Substitutions in a nanobody directed at UPF0235 protein HS1_000562

A proline ends the chain of the target, UPF0235 protein HS1_000562 from Thermodesulfobacteriota, and marks one edge of a site made of aliphatic side chains and accessible backbone. A 113-residue nanobody was varied against this site. All structures and binding outcomes were predicted by computation, and none was measured.

Target sequence: MPLQEAKKGVVIKVKVQPKAQQDEILGIKGGRLRLRVKAPPQNGKANQACISLLAKIMGITKKEIKLISGAKAREKMFFIQNMKLDDLKEKLGIP

Starting nanobody: QVQLQESGGGLVQAGGSLRLSCAASGNPALLNVMGWYRQAPGKEREFVAAITVVQITKYADSVKGRFTISRDNAKNTVYLQMNSLKPEDTAVYYCASKKDYYWGQGTQVTVSS

Co-folded model of the target and the binder:
């Protein structure tokens, strides 16, 4: 389960493959949302691509998403501000 | 706004297979849950299968073990692999997004005995 309730928002755990041919959601494996992004891993580019991809599928702004761990790692955590766990489950189709 | 285009329908003998495709475009947040419904002549439209952007699937009991739904998120395309087809599977198959809120125009599947 990649989602975890937090104060005033939700944490989402991801694992990222940078330098991919396309930005895409691969699914859930090992309790993490698996992402591919075209962006390289350097200089925060993969992190920003993840934020853009997450904002797009959630229908929210990038400003509502903060990287909270894993800035230089493939395994990352993002905080989604002002989001309730059940609402985010509904948005992503997670029971 | 969402646009959905089905393809892959046709005539097949009982026991045969078909693969339906649904090409989708539009607001990505409206494509997170996609699926297939079907309507046989004189019957109500019924749920067949659904898949989410995170690859979670659900099937109607009547198709479990015979049909497989899949999706390619990079292409925004959803597939329905239909195996071991029966005459009672004969219907117009509709692609849907956001459960049953947006619909394609449908593709005819006819299974002869």
């Amino acid at each position: 389960m990649p989602l975890q309730e937090a104060k005033k928002g939700v944490v989402i755990k991801v694992k990222v493959q940078p330098k991919a041919q396309q930005d895409e959601i691969l699914g859930i494996k090992g309790g993490r949302l698996r992402l591919r992004v075209k962006a390289p891993p350097q200089n925060g580019k993969a992190n920003q691509a993840c934020i853009s991809l997450l904002a797009k599928i959630m229908g929210i702004t990038k400003k509502e998403i903060k990287l909270i761990s894993g800035a230089k790692a493939r395994e990352k955590m993002f905080f989604i501000q002002n989001m309730k766990l059940d609402d985010l489950k509904e948005k992503l189709g997670i029971p | 706004q969402v646009q959905l285009q089905e393809s892959g329908g046709g005539l097949v003998q009982a026991g045969g297979s078909l693969r339906l495709s649904c090409a989708a475009s539009g607001n990505p947040a409206l494509l997170n849950v996609m699926g297939w419904y079907r309507q046989a002549p004189g019957k109500e439209r019924e749920f067949v299968a659904a898949i989410t952007v995170v690859q979670i699937t659900k099937y109607a009991d009547s198709v479990k073990g015979r049909f497989t739904i899949s999706r390619d998120n990079a292409k925004n395309t959803v597939y329905l692999q239909m195996n071991s087809l029966k005459p009672e599977d004969t219907a117009v198959y509709y692609c849907a997004s956001k459960k049953d809120y947006y619909w394609g125009q449908g593709t005819q599947v006819t299974v002869s005995s």

Numbering is sequential along each chain. In the starting model, CDR2 residues 52 to 56 lay against a target strand (I25 to I28) and the target's C-terminal stretch (L92 to P95). In CDR1, N32 hydrogen-bonded to the backbone of target I57 and K91, while framework N73 and A74 bonded to target I25 and E24, respectively. Each mutant was made from the best nanobody so far, called the template.

A29E, T52V and Q55Y, compared with the template for predicted binding, left the template far ahead. Binder A29 had grazed target K56 to G59, T52 had rested on target G93, and Q55 on target G27. The mutant could not be placed reliably, so no single substitution could be blamed.

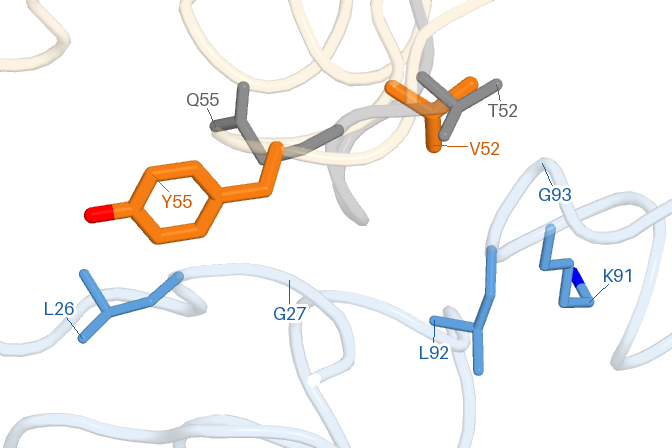
T52V and Q55Y near target G27 and G93, with old side chains gray, new ones orange and target residues blue. In every panel, a dashed line is a polar contact in that particular model; the text counts only contacts that most of the models share.

P28N with V53T was predicted to fall far below the template. Binder P28 had touched target K56, and V53 had sat against target I25 and L92; the mutant had no dependable binding mode. A threonine hydroxyl may have been poorly tolerated between those hydrophobic side chains.

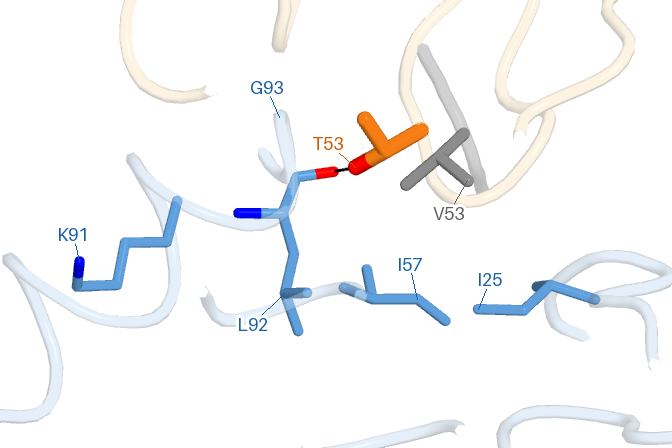
V53T beside target I25, I57 and L92.

With P28Q and V53I, the modelled hold on the target tightened. Binder Q28 retained target K56, I53 retained target I25 and L92, and both newly reached target I57. Nearby, binder V54 exchanged target L33 for G27, and I56 lost target I94, while binder N73 gained target E24. Isoleucine's extra carbon plausibly filled the hydrophobic patch better, although Q28 may have contributed. Both substitutions were carried forward.

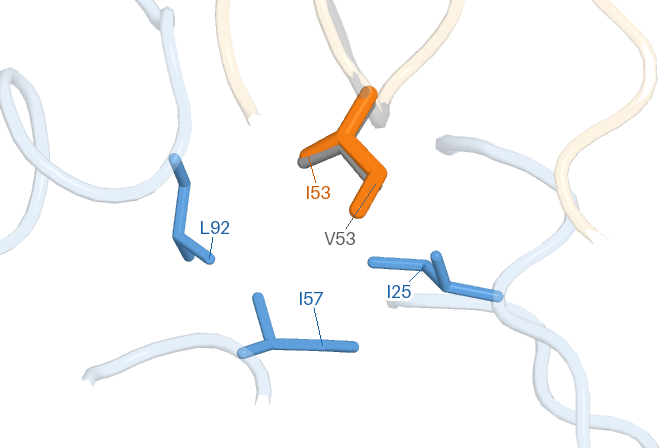
V53I among target I25, I57 and L92.

The computed affinity of the T52Y, V54I mutant came out far behind the template. Binder T52 had hydrogen-bonded to the backbone of target G93, whereas tyrosine merely leaned on that glycine. Binder I54 traded target I28 for I94. The lost bond and added bulk may both have been costly.

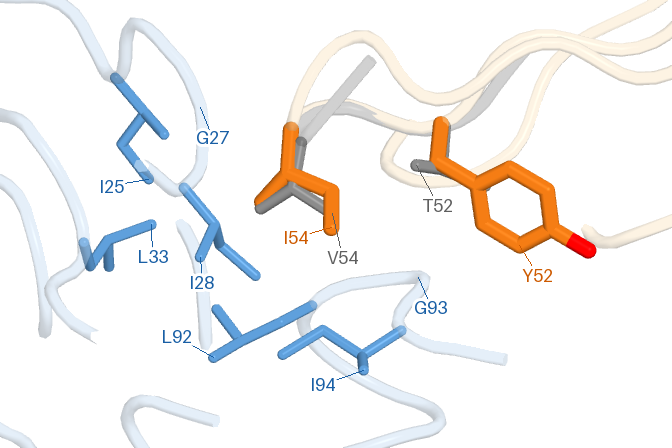
V54I and T52Y with target I28, G93 and I94.

On prediction, I53V with Q55L made binding weaker. The shorter binder V53 kept target L92 but lost I25 and I57. Binder L55 settled on target L26 and G27, where glutamine had only brushed L26, but this apparently did not compensate.

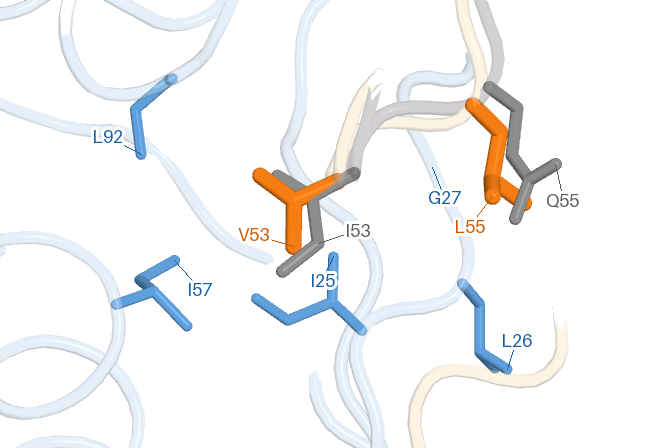
I53V and Q55L with target I25, L26, I57 and L92.

A29G, T52Y and I56F presumably made the binder much inferior to the template. No credible complex emerged to show what became of binder T52's bond to target G93 or I56's contact with target P95. Two aromatic rings may have crowded the target's tail.

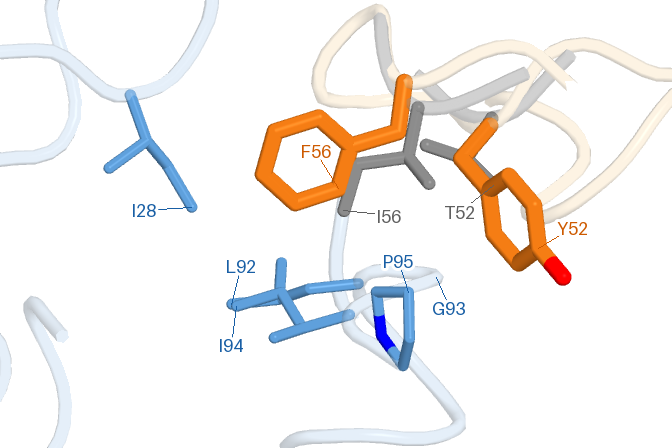
I56F and T52Y along target G93, I94 and P95.

V54D with I56V gave the template a large advantage in predicted binding. Binder V54 had lain against target G27 and I28, and I56 against target P95. The mutant's position was uncertain, but burying a carboxylate on this nonpolar surface was a likely penalty.

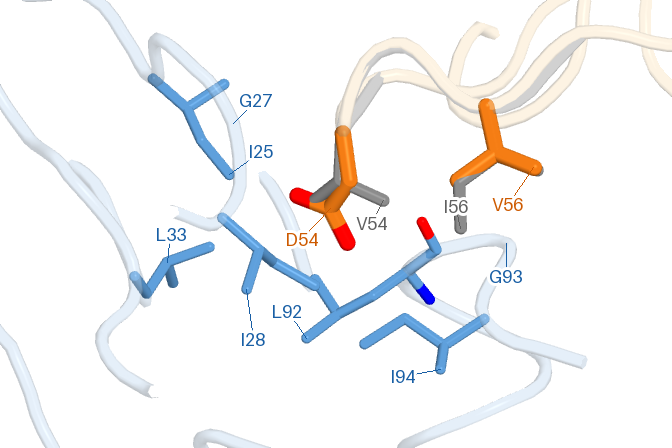
V54D and I56V, overlaid on the template's pose, near target G27, I28 and I94.

Prediction placed Q55Y with D100G above the template. Binder Y55 lay against target L26, which glutamine had scarcely reached, suggesting that a broad ring suited this leucine. Binder position 100, in CDR3, made no persistent contact before or after, though removing its charge could have helped indirectly. Both substitutions entered the template.

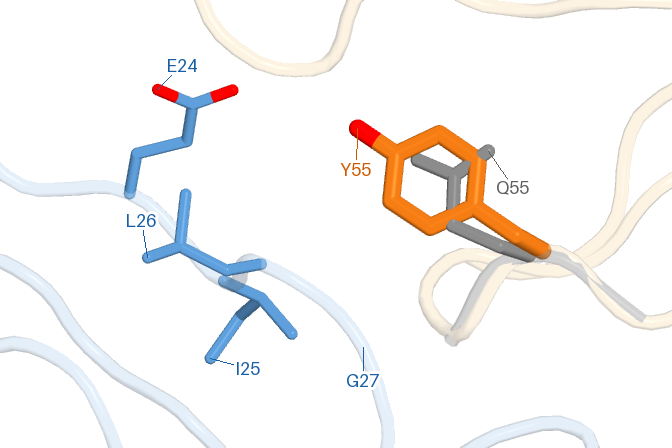
Q55Y beside target E24 to G27.

With T52N, I53V and Y55G, the expected hold loosened greatly, and the mutant found no reliable placement. The binder side chains replaced had bonded to target G93, filled the space by target I25, I57 and L92, and covered target L26. Disturbing all three was probably too much.

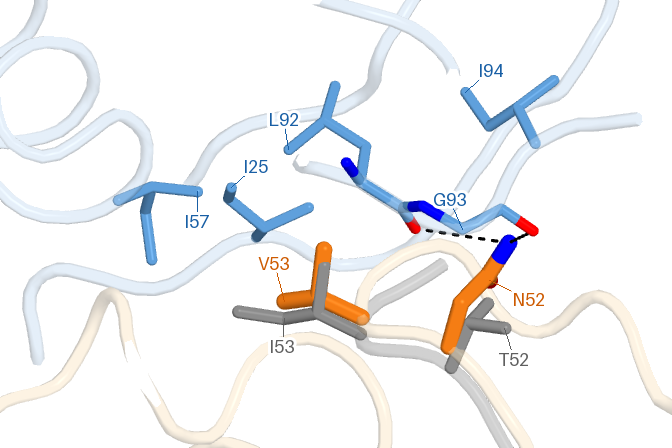
T52N and I53V near target I25, I57, L92 and G93.

The predicted affinity of the A29W, T52S, K98G mutant came out ahead. Binder W29 rested on target G59, whose lack of a side chain can let a ring approach closely, and S52 preserved the bond to target G93. Binder position 98 still had no lasting contact, but neighbouring K99 gained a salt bridge to target E90, perhaps because glycine freed the loop. Binder I56 also regained target I94. All three substitutions were kept, their contributions unresolved.

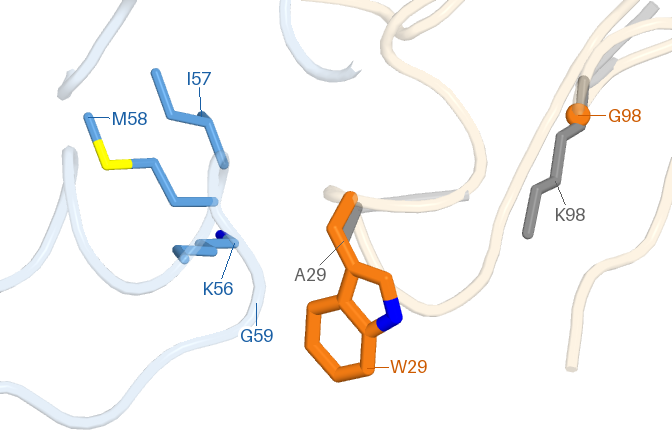
A29W and K98G, with target K56 to G59.

By computation, N32L, I53P and Y55N made binding much weaker, leaving no trustworthy complex. Leucine could not reproduce binder N32's bonds to target I57 and K91. Proline may also have distorted CDR2 beside target I25 and L92, and asparagine offered target L26 less surface than tyrosine.

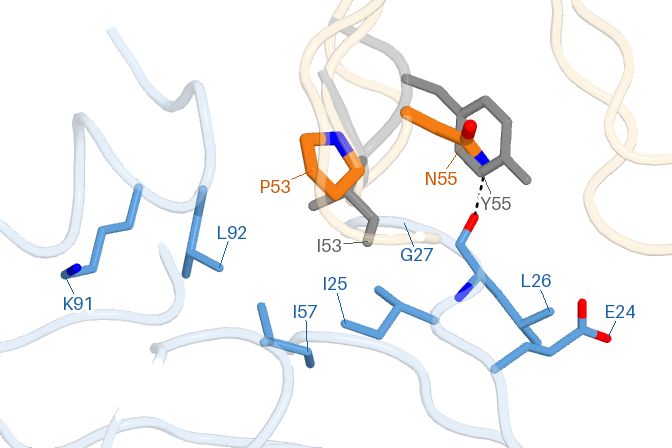
Y55N and I53P near target I25, L26 and L92.

V54P with I56G was expected to leave the binder far inferior to the template. Binder V54 and I56 had together covered target I28, I94 and P95. The mutant's orientation was unresolved; lost packing and an altered loop backbone were both plausible causes.

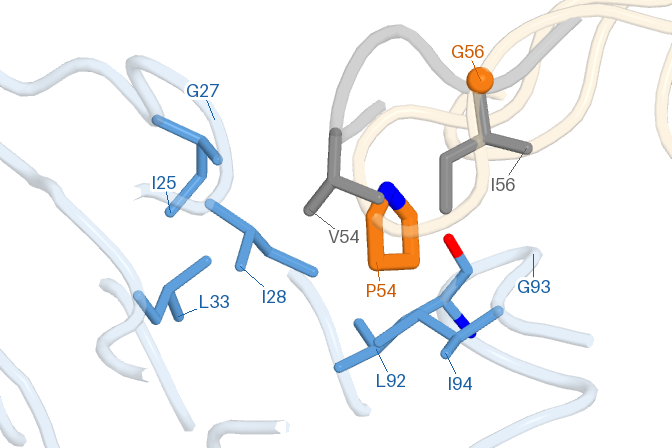
V54P and I56G, overlaid on the template's pose, near target I28 and I94.

For N32S, V33I and I53V, the predicted advantage went to the template. Binder S32 bonded to target K91 but no longer to I57, and binder S52 shifted its bond from target G93 to L92. Binder Q28 also lost target I57. Binder I33 gained target G93 and V53 touched target I25, I57 and L92, so the altered hydrogen bonds seemed the likelier cost.

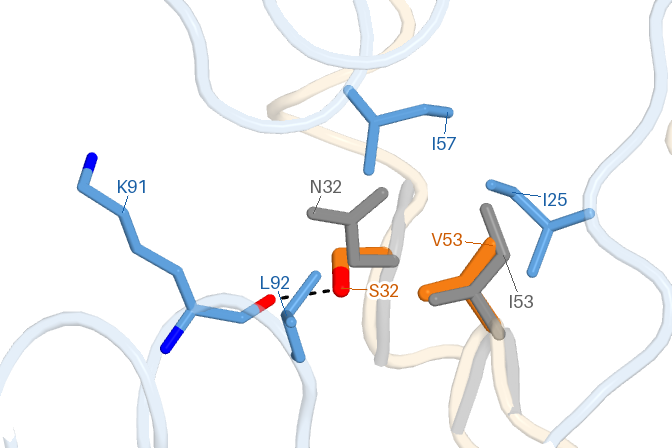
I53V and N32S with target I25, I57, K91 and L92.

Modelling placed S52R with Y55L far below the template. Binder R52 kept the bond to target G93, but L55 moved from target L26 to G27, and binder I56 and N73 lost packing on target I94 and E24. With other contacts gained, these shifts did not readily explain so large a drop.

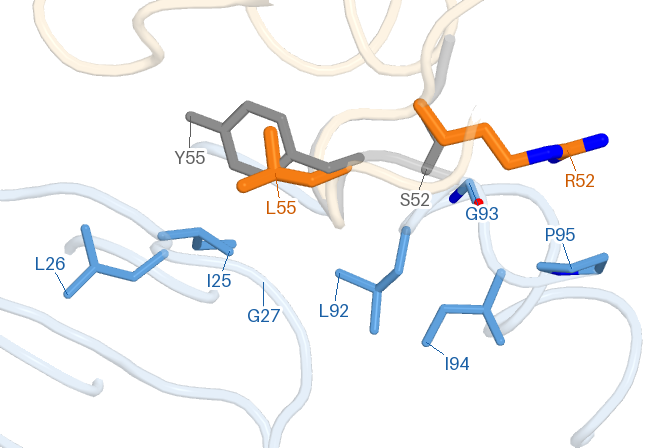
S52R and Y55L with target L26, G27, G93 and I94.

With N32Q and K99N, the computed hold loosened sharply, and no dependable arrangement was found. The binder lost the charge that had paired with target E90, and glutamine was perhaps too long to bridge the backbone of target I57 and K91 as asparagine had.

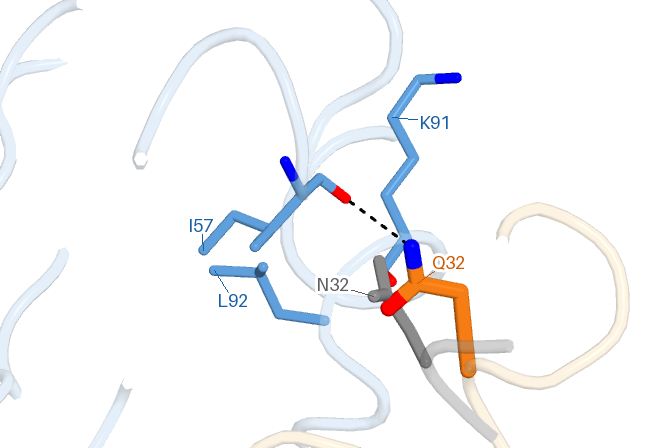
N32Q beside target I57, K91 and L92.

The modelled affinity of the N32V, V54T, Y55M mutant came out far behind. Binder V32 lost both backbone bonds, and Q28 left target K56 and I57. Binder T54 added bonds to the backbone of target I28 and L92, and M55 covered target L26 and G27, but these gains apparently could not replace the CDR1 anchor.

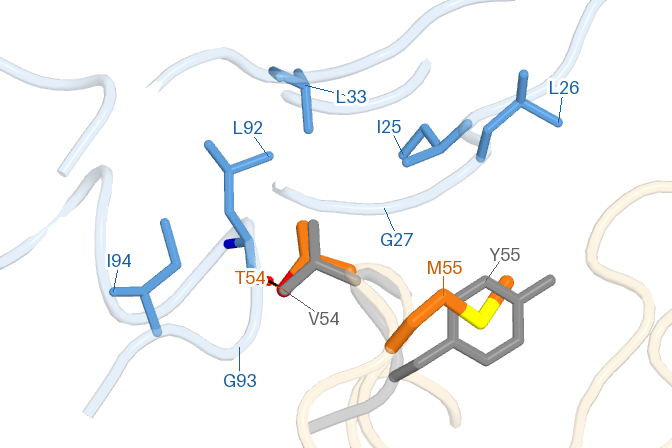
V54T and Y55M with target L26, G27 and L92.

N32P, Y55F and I56P were predicted to make binding far weaker. The mutant had no well-defined placement. Phenylalanine retained a ring for target L26, so suspicion fell on the prolines, which replaced the binder's hydrogen-bond partner for target I57 and K91 and its packing partner for target I94 and P95.

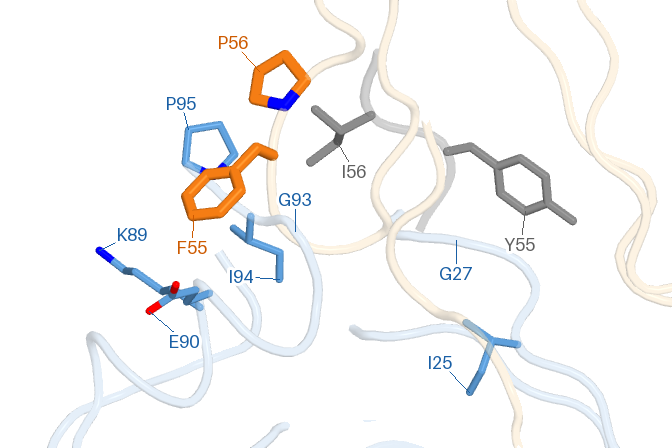
Y55F and I56P, overlaid on the template's pose, near target G27, I94 and P95.

N32L with Y55R presumably made the binder greatly inferior to the template. Binder L32 still touched target I57 and K91, but without hydrogen bonds. Binder R55 kept target L26 and added a bond to its backbone, while binder S52 switched from target G93 to L92. Mere contact at position 32 thus seemed insufficient, although arginine may have shared the blame.

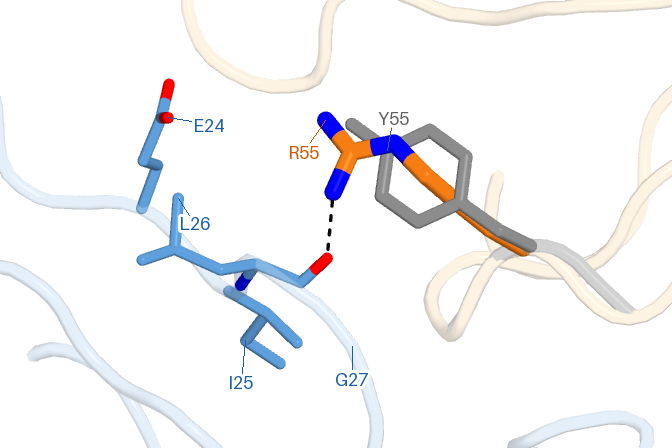
Y55R beside target E24 to G27.

I53L, V54L and I56A left a wide predicted advantage with the template. Binder L53 exchanged target L92 for I57, L54 spread onto target G27 and L33, and A56 gave up target I94 and P95. Binder S52 also lost its bond to target G93. Release of the target's tail probably outweighed the extra strand contact.

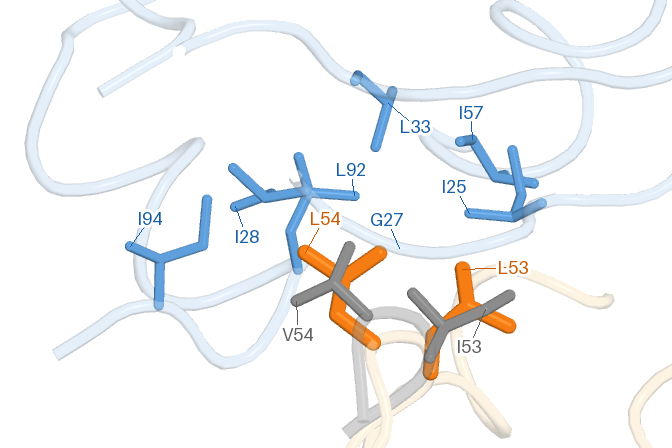
V54L and I53L among target I25, I28, L33, I57 and L92.

The best design overall carried P28Q, A29W, T52S, V53I, Q55Y, K98G and D100G. It had a confidently modelled interface and was predicted to bind far better than the starting nanobody.

Final nanobody: QVQLQESGGGLVQAGGSLRLSCAASGNQWLLNVMGWYRQAPGKEREFVAAISIVYITKYADSVKGRFTISRDNAKNTVYLQMNSLKPEDTAVYYCASGKGYYWGQGTQVTVSS

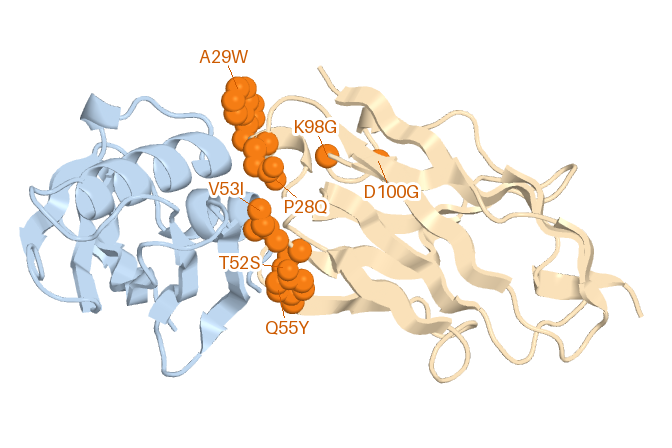
The final complex, with the target pale blue, the binder pale orange and side chains differing from the start as orange spheres.

The predictions favored a binder that combined hydrogen bonds to the target's backbone with closely fitted hydrophobic packing. The bonds came from binder N32 to target I57 and K91, from a small hydroxyl residue at 52 to target G93, and from the unvaried framework N73 to target I25. The packing came from binder I53 on target I25 and L92, V54 on target I28 and I94, Y55 on target L26, and I56 on target I94 and P95. At the rim, the favored design set binder Q28 against target K56 and I57, W29 over target G59, and K99 opposite target E90.

The predictions disfavored mutants that replaced binder N32, V54 or I56, enlarged position 52, shortened position 53 or made it polar, or put proline or glycine into CDR2. Because every mutant carried several substitutions, these preferences remained inferences from combinations.